# Designing a minibinder against Hydrogenase-4 component A

The target is Hydrogenase-4 component A, from Moorellales.

Target sequence: MGKIVVTPENCTGCKACMMVCSLVHEKAASYRRSRIRIKKNEEIEEATPVVCQQCDEAPCMDVCPVEAIRRNEKNEVLLFSDECTGCQLCIEACPYDAIFFDAEKGAAFKCDLCGGEPACVTMCKLPRAIRYES

Starting binder: PVIRIRKFQLPPELREIFEEILKENSFSYEEVLRILENKKVDERPLRAFKEVLEIFGDDYVVIGVDDDEDHLYVFLLNKNGDFLQVEFDLRP

Predicted complex (target, then binder):
């Protein structure tokens, strides 16, 4: 089972990961549609990538009343936005705040690891603030 | 700085996607300038961005404009996968 590992001390806050994530998933350059976010503290100039941590016991899965969040064959926790009813319980349940809401679609969305080849990791090769461990 | 510019190379795996975006999901430079003025970007950052457009405009297309409470972003891409992120600080 793979997951994205974050090393916040290496992050420069450039947000290239957010842009490429939206390009891959939405064919649009939009930070609002990115499944990875950069949380900045401007006072101390720190930036931290925020993305699904593929929890062993996934609270988002436990609270979904329509089972739109479930594990695939690789044991990866996925959110199927086309089955989502928009209740947002998963957003509140995520301890990492890594689930987002698309108001136009009325559905939640989160990182899906790009099927095992995360574009955000490919973008972040030099600072290596974001890595993929499988 | 008046604006912040960051340059990246998009992964080659995205070639088909960004070629499609360049054809169908681009902004005219006039639309972008109008958005910047509506967001009340100051004269000096706006002038600096016009200089960016003069330097890169034949090769690059704006593929997105986005903002948060503190910053506005303009994203430019060319057919080679060269990407520019232009950041405007909206804080007073």
């Amino acid at each position: 089972m793979g997951k994205i590992v974050v090393t916040p001390e290496n992050c420069t806050g450039c947000k290239a990961c957010m842009m490429v994530c939206s390009l891959v998933h939405e064919k649009a350059a939009s930070y609002r549609r990115s499944r990875i976010r950069i949380k900045k503290n401007e006072e101390i100039e720190e930036a931290t990538p925020v993305v699904c941590q593929q929890c062993d016991e996934a609270p988002c899965m436990d609270v979904c009343p329509v089972e739109a969040i479930r594990r695939n064959e690789k044991n990866e926790v996925l959110l199927f936005s086309d089955e989502c009813t928009g209740c947002q319980l998963c957003i509140e349940a995520c301890p990492y705040d890594a689930i987002f809401f698309d108001a136009e679609k009325g559905a939640a969305f989160k990182c899906d690891l790009c099927g095992g080849e995360p574009a955000c990791v490919t973008m972040c090769k030099l600072p290596r603030a974001i890595r993929y461990e499988s | 700085p008046v604006i912040r510019i960051r340059k990246f190379q998009l992964p080659p795996e995205l070639r088909e996607i960004f070629e499609e975006i360049l054809k169908e999901n681009s902004f005219s430079y006039e639309e972008v300038l109008r958005i910047l003025e509506n967001k009340k970007v100051d004269e000096r950052p706006l002038r600096a961005f016009k200089e960016v457009l003069e330097i890169f405009g034949d090769d690059y297309v704006v593929i997105g404009v986005d903002d948060d409470e503190d910053h506005l972003y303009v994203f430019l891409l060319n057919k080679n996968g060269d990407f520019l992120q232009v950041e405007f600080d909206l804080r007073p």

Every structure here, and every gain, loss or lack of effect, is computed rather than measured.

## Helix 1 and strand 1

What happens with I17→V, which shortens a side chain in the binder's helix 1?

Prediction: By the model, binding is about as likely as before. Isoleucine only grazes the target's L23 and V24, and valine does the same, so the missing carbon probably had little to do. The starting binder remains the best design so far.

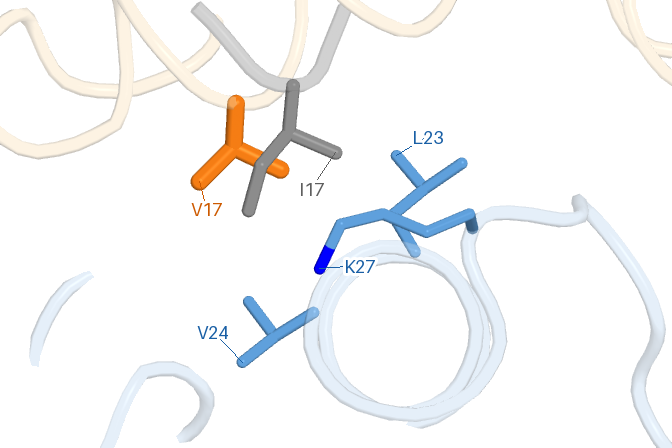
I17→V near target L23, V24 and K27, with the old side chain gray, the new one orange and target residues blue. Only one of the repeated predictions is pictured each time, with dashes for its possible hydrogen bonds; the text goes by what most predictions agree on, which may be fewer bonds.

What about I21→E, which puts a charge one turn further along that helix?

Prediction: The modelled chance of binding hardly moves, and I21 stays. Isoleucine rests against target L23 and K27, whereas glutamate touches only K27. Binder E20 loses its salt bridge to that lysine and binder L10 leaves target M19, but binder I63 picks up target L23, which may compensate.

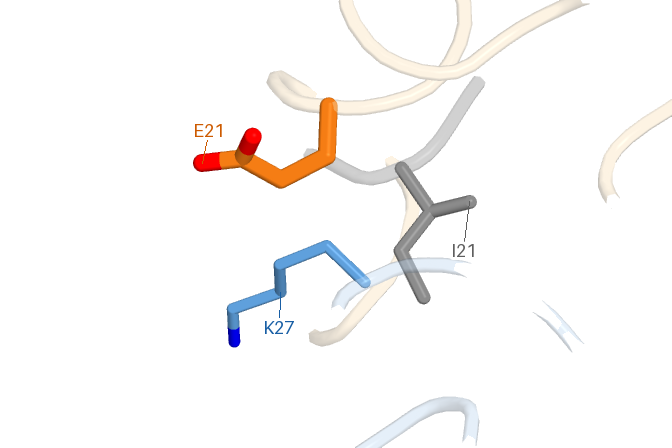
I21→E beside target K27, with the old binder superimposed on the new pose.

How does the design respond to Q9→M, a more hydrophobic residue in strand 1?

Prediction: The model sees no real difference, so Q9 is retained. Both side chains just brush target M123, and although binder I63 again reaches target L23, position 9 seems too peripheral for this swap to matter.

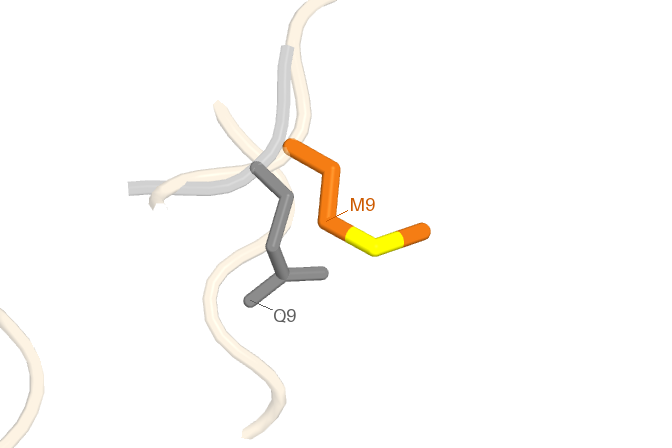
Q9→M, with no target residue close enough to be drawn.

## The sheet and the loop before helix 1

Suppose we trim a side chain in strand 2 with I63→V. What follows?

Prediction: This design is more likely to bind, by the model. Isoleucine leans on target A29; valine sits against target L23 and forms a backbone-to-backbone hydrogen bond with A29. The smaller side chain may let the two main chains approach, apparently outweighing a lost hydrogen bond between binder Y73 and target K15. V63 is carried forward.

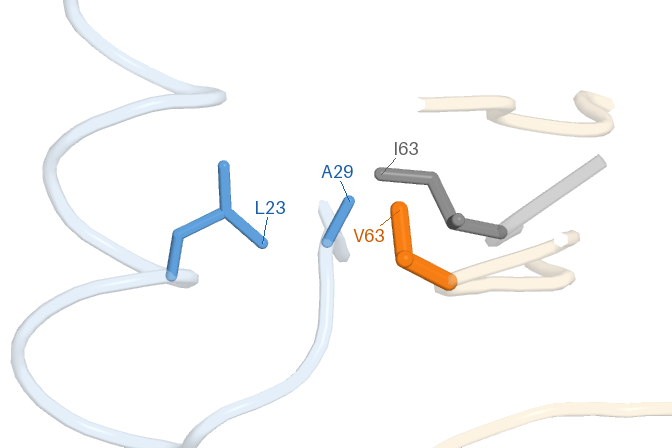
I63→V with target L23 and A29.

What do R6→S/L14→K do together, removing a positive charge from strand 1 and adding one to the loop?

Prediction: Binding becomes less likely in the model, and both mutations are dropped. R6 lies near the like-charged target K40, while serine has no lasting contact. L14 touches target A119, while lysine lies against target V24. Binder L10 also loses target M123, and binder E13 loses target T122 and its salt bridge to target K125. A disturbed loop is a plausible cause, though the trial cannot separate the mutations.

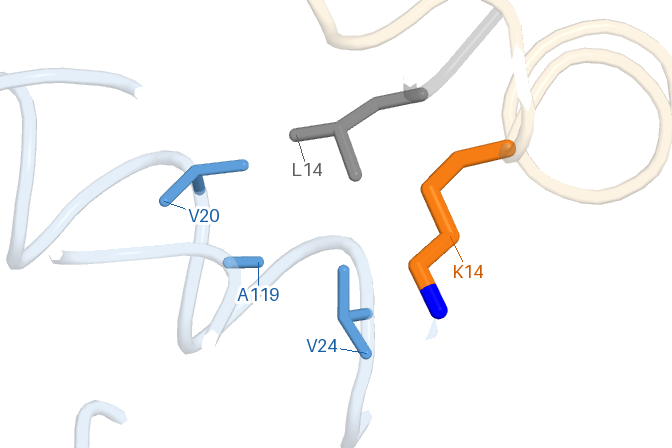
L14→K with target V20, V24 and A119.

And L10→D, a short acid in the same loop?

Prediction: The model rates this variant less likely to bind. Leucine nestles against target M123, but aspartate finds no stable partner. Binder L14 takes up contact with target T122 and M123, while binder I21 and F83 let go of target K27 and A29, respectively. A carboxylate probably suits this greasy surface poorly, and the mutation is set aside.

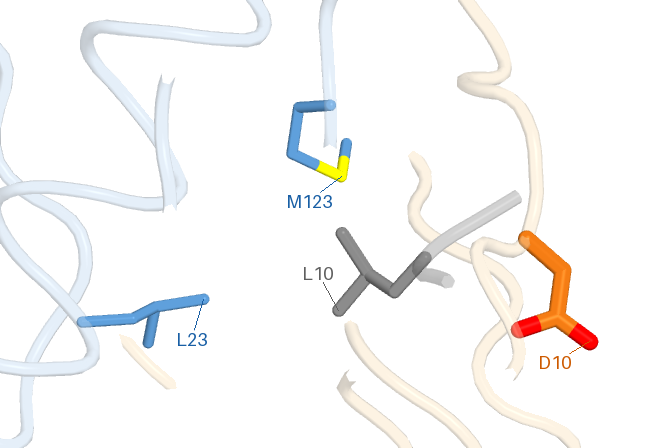
L10→D near target L23 and M123.

What comes of E13→R/I21→Y, a charge reversal in the loop plus an aromatic ring in helix 1?

Prediction: The pair lowers the modelled likelihood of binding and is not kept. E13 touches target T122 and forms a salt bridge with target K125; arginine hydrogen-bonds to T122 and pairs with target E117 instead. Tyrosine keeps isoleucine's contact with target K27 and bonds to its backbone, but gives up target L23. The new polar bonds may be worth less than what they replace, though either mutation could be responsible.

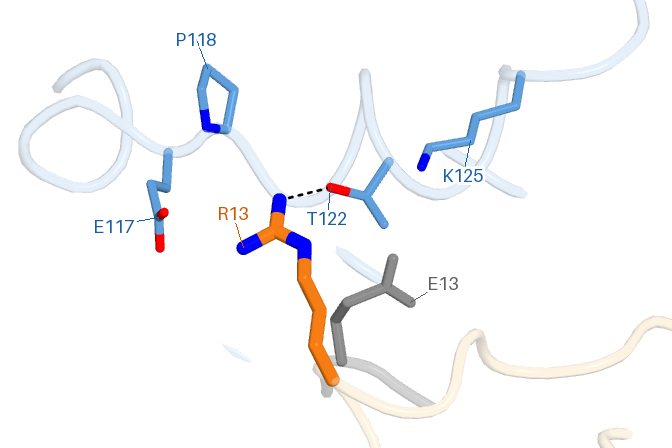
E13→R among target E117, P118, T122 and K125.

Now take L10→M/D66→E, which lengthens side chains in the loop and strand 2. Which way does it go?

Prediction: By the model, it is more likely to bind, and it becomes the best design so far. Methionine trades leucine's contact with target M123 for a light touch on target L23. Like aspartate, E66 hydrogen-bonds to target S30 and the backbone of target Y31 and R32, but it now lies against all three rather than S30 alone. Salt bridges to R32 from binder positions 66 and 67 disappear, while binder Q85 gains contacts with target C14 and M19. A closer fit at position 66 may explain the gain, but neither mutation is tested alone.

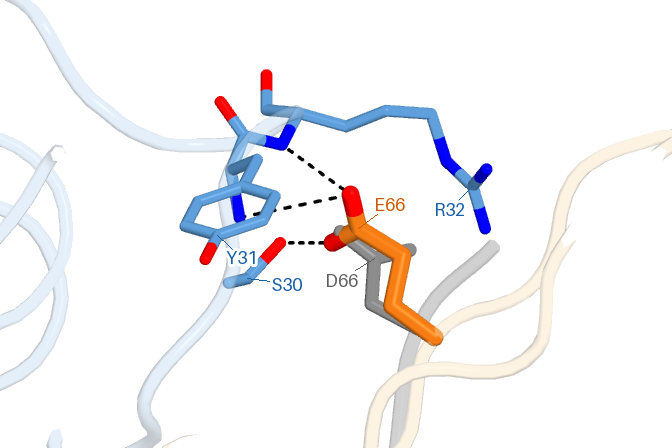
D66→E alongside target S30, Y31 and R32.

## The face of the sheet

What if Y73→E replaces a ring in strand 3 with an acid?

Prediction: The result is less likely to bind, according to the model, so Y73 stays. Both residues touch target Y31, but a ring probably makes a better neighbor for that tyrosine. Binder E66 and D68 gain salt bridges to target R32, while binder F8 loses target M123 and binder Q85 loses its bond to the backbone of target C14.

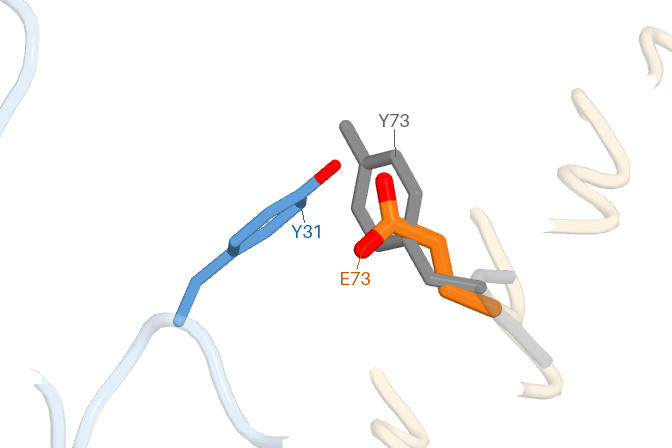
Y73→E next to target Y31.

Two positions along the strand, how does the small, polar substitution F75→N fare?

Prediction: The model finds binding far less likely. Phenylalanine spans target M19, A29 and Y31, whereas asparagine reaches only M19. Binder V63 also loses target L23, and binder E13 loses target T122 and K125, although binder D68 and Y73 engage target K15. The large ring appears to anchor the sheet, and it is retained.

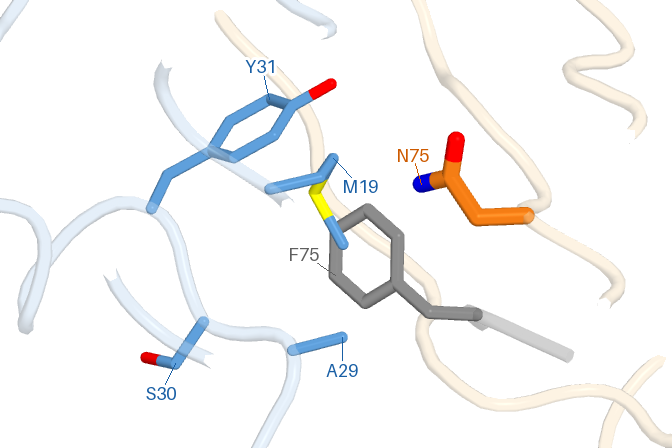
F75→N with target M19, A29, S30 and Y31.

What should we expect from Q85→D, a shorter, charged side chain in strand 4?

Prediction: Binding is more likely, by the model, and D85 joins the best design so far. Glutamine touches target M19 and hydrogen-bonds to the backbone of target C14; aspartate bonds to target Y31 instead. A carboxylate is a good acceptor for a tyrosine hydroxyl, which may account for the gain. Elsewhere, binder F27 settles on target A28, and binder R6 comes near the like-charged target K15.

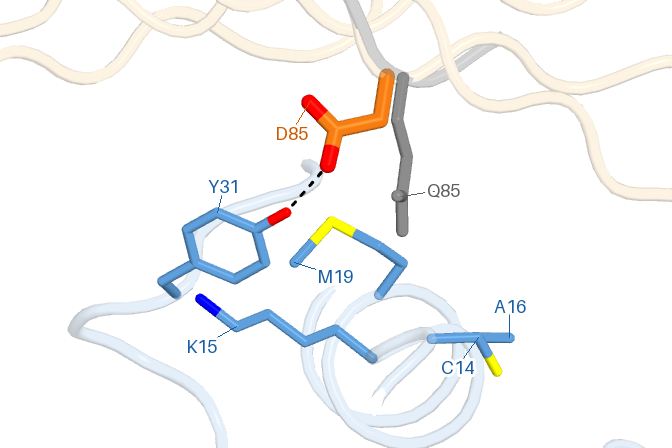
Q85→D with target C14, K15, A16, M19 and Y31.

Back in strand 1, what is the effect of shrinking a side chain with F8→T?

Prediction: The computed outlook is essentially unchanged, and F8 remains. The ring covers target C14, A16 and M123, while threonine only skims target A16, M19 and M123. Binder Y73, F75 and F83 shed some contact as binder L14 and D85 gain some. The contacts do not clearly explain why losing the ring costs so little.

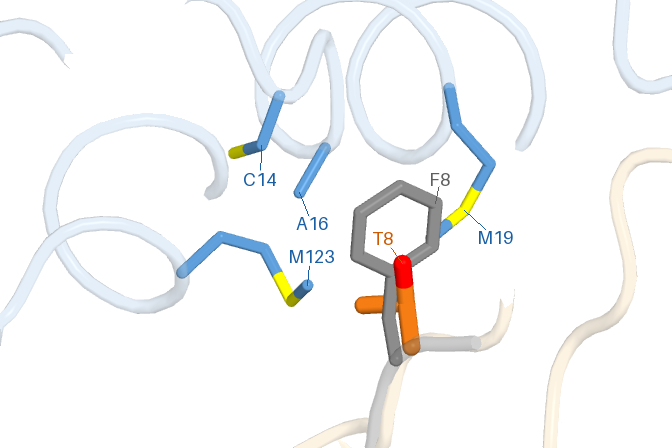
F8→T near target C14, A16, M19 and M123.

## Helix 2 and strands 3 and 4

Where does Y29→E, an aromatic-to-acid swap in the binder's helix 2, leave us?

Prediction: It leaves a design less likely to bind in the model, and is discarded. Neither residue has a persistent target contact. Binder F27 comes off target A28 while binder N25 bonds to the backbone of target K27, suggesting an indirect effect through the binder's own shape.

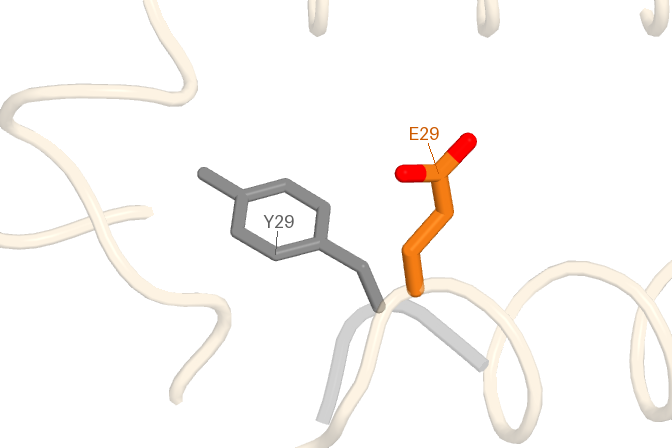
Y29→E, with no target residue near enough to show.

What does F75→M do, putting a flexible hydrophobic chain in strand 3?

Prediction: The modelled chance of binding falls, so F75 is kept. Methionine preserves the contacts with target M19 and A29 but misses target Y31, and binder F27 loses target A28. Together with asparagine's larger penalty, this suggests that hydrophobicity does part of the job and a ring reaching Y31 does the rest.

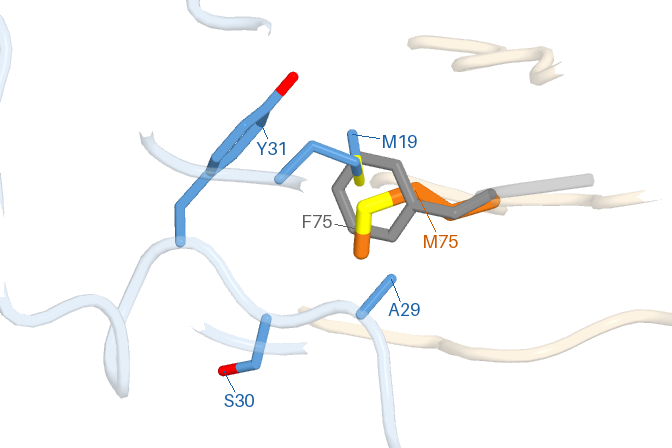
F75→M with target M19, A29, S30 and Y31.

And F83→L, which exchanges a ring in strand 4 for a branched hydrophobic chain?

Prediction: The model judges this design more likely to bind, and L83 is carried forward. Leucine keeps phenylalanine's contacts with target M19 and L23 but releases target A29. Binder D85 now rests on M19 too, and binder R6 no longer sits close to target K15. Less bulk here may let the sheet seat more comfortably.

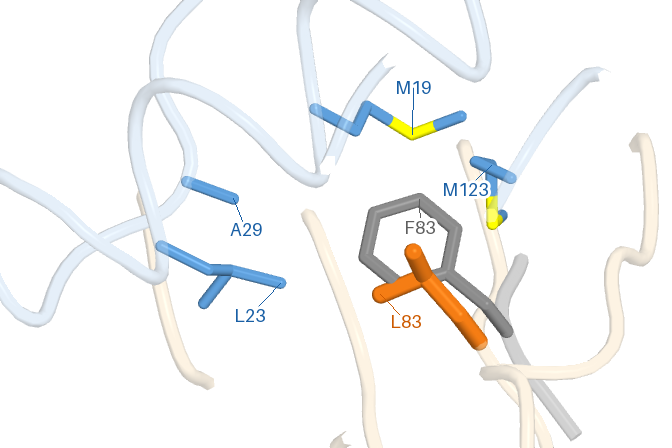
F83→L with target M19, L23, A29 and M123.

## The loops and flanking helices

How do two loop mutations, E13→K/D68→E, play out?

Prediction: Together they make binding less likely, by the model, and neither is adopted. Lysine loses glutamate's salt bridge to target K125 and scarcely reaches target T122. E68 forms a salt bridge with target R32, where D68 had no regular partner. Among other shifts, binder P11 and L14 lose target T122 and A119, respectively. Loosening of that loop may outweigh the new bridge.

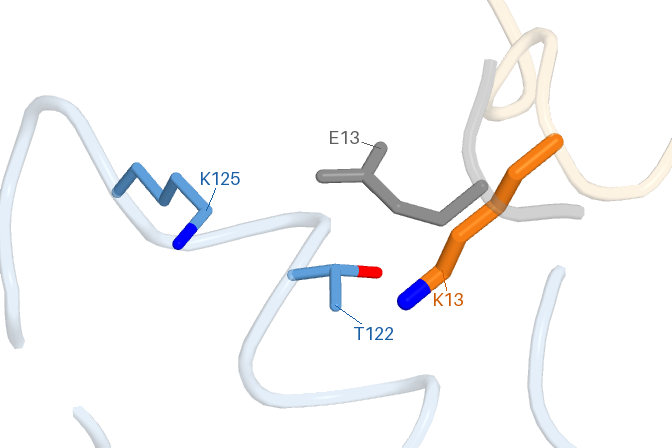
E13→K near target T122 and K125.

What about E13→K/N80→K, which places lysines in two loops?

Prediction: This variant is far less likely to bind in the model and is left behind. K13 stays against target T122 and pairs with target E117 in place of K125. Position 80 makes no sustained target contact before or after, and binder F27 loses target A28. Every trial with a positive residue at position 13 fares worse, which suggests a preference for the acid, but each includes a second mutation.

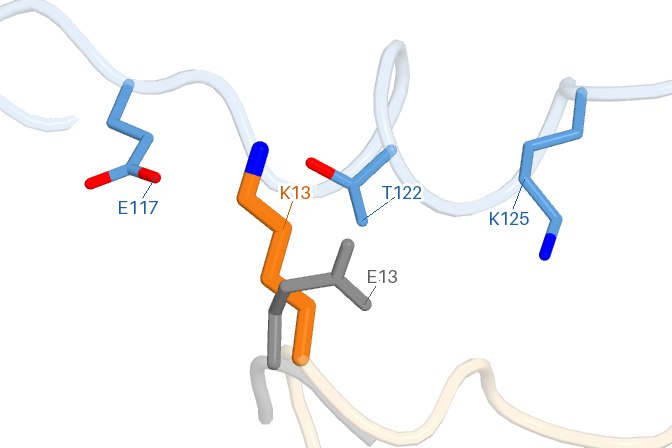
E13→K with target E117, T122 and K125.

What happens when N38→E adds a negative charge to helix 2?

Prediction: The computed likelihood of binding drops sharply, so N38 stays. Neither asparagine nor glutamate holds on to the target. Binder F27 again parts from target A28, but the contacts do not explain so large an effect.

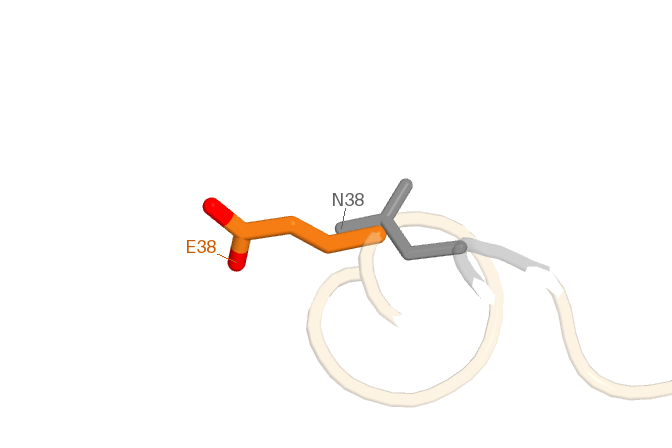
N38→E, with the old binder superimposed on the new pose and no target residue close enough to draw.

How does R15→L, which removes a positive charge from helix 1, compare?

Prediction: By the model, it is about equally likely to bind, and R15 is retained. Neither side chain engages the target steadily. Binder E24 gains contact with target K27 while binder M10 loses target L23, changes that may offset each other.

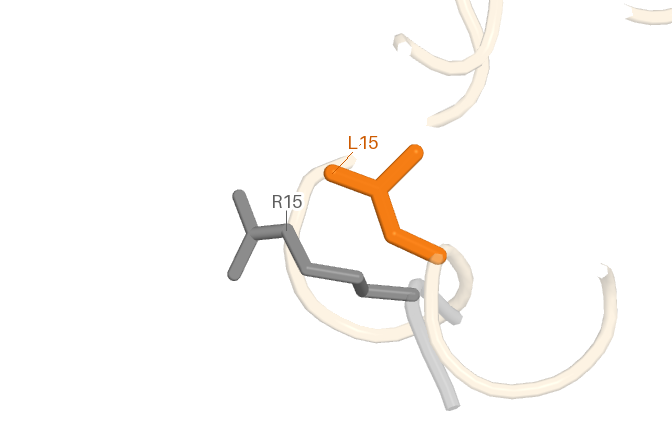
R15→L, with no target residue near enough to appear.

## The whole interface

The best design overall carries L10→M/I63→V/D66→E/F83→L/Q85→D. By the model, it is far more likely to bind than the starting binder, and its interface is predicted with confidence.

Final binder: PVIRIRKFQMPPELREIFEEILKENSFSYEEVLRILENKKVDERPLRAFKEVLEIFGDDYVVVGVEDDEDHLYVFLLNKNGDLLDVEFDLRP

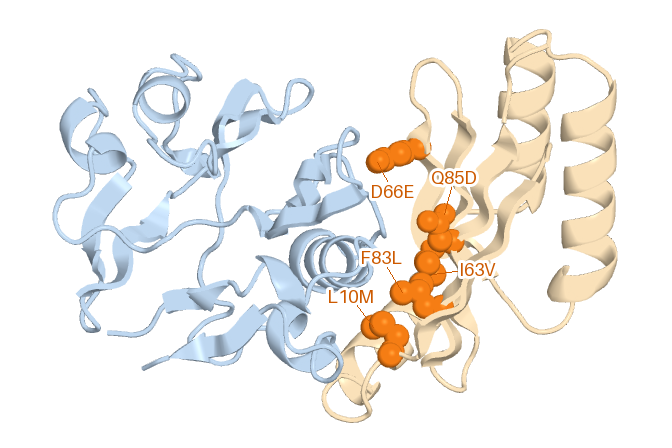
The final complex, with the target pale blue, the binder pale orange and side chains that differ from the start as orange spheres.

What, then, does this target want from a binder? The predictions favor a carefully sized hydrophobic face over target M19, L23, A29 and Y31. That means aromatic rings at binder positions 73 and 75, but the smaller leucine at 83 and valine at 63, where the backbone pairs with target A29.

Beside this face, they favor acids that accept hydrogen bonds: binder D85 for target Y31, and binder E66 along target S30 to R32, although E66 is supported only together with M10. In the loop before helix 1, the favored design keeps nonpolar binder residues at 10, 11 and 14, with E13 facing target K125.

The predictions argue against acids at binder positions 10 and 73, against losing the ring at 75 and, less certainly, against positive charges at 13 and 14. Acids at binder positions 29 and 38 are also disfavored, even without direct target contact. The single swaps tried at 8, 9, 15, 17 and 21 make little difference. Across these trials, the model seems to reward close fit and well-placed hydrogen bonds more reliably than additional salt bridges.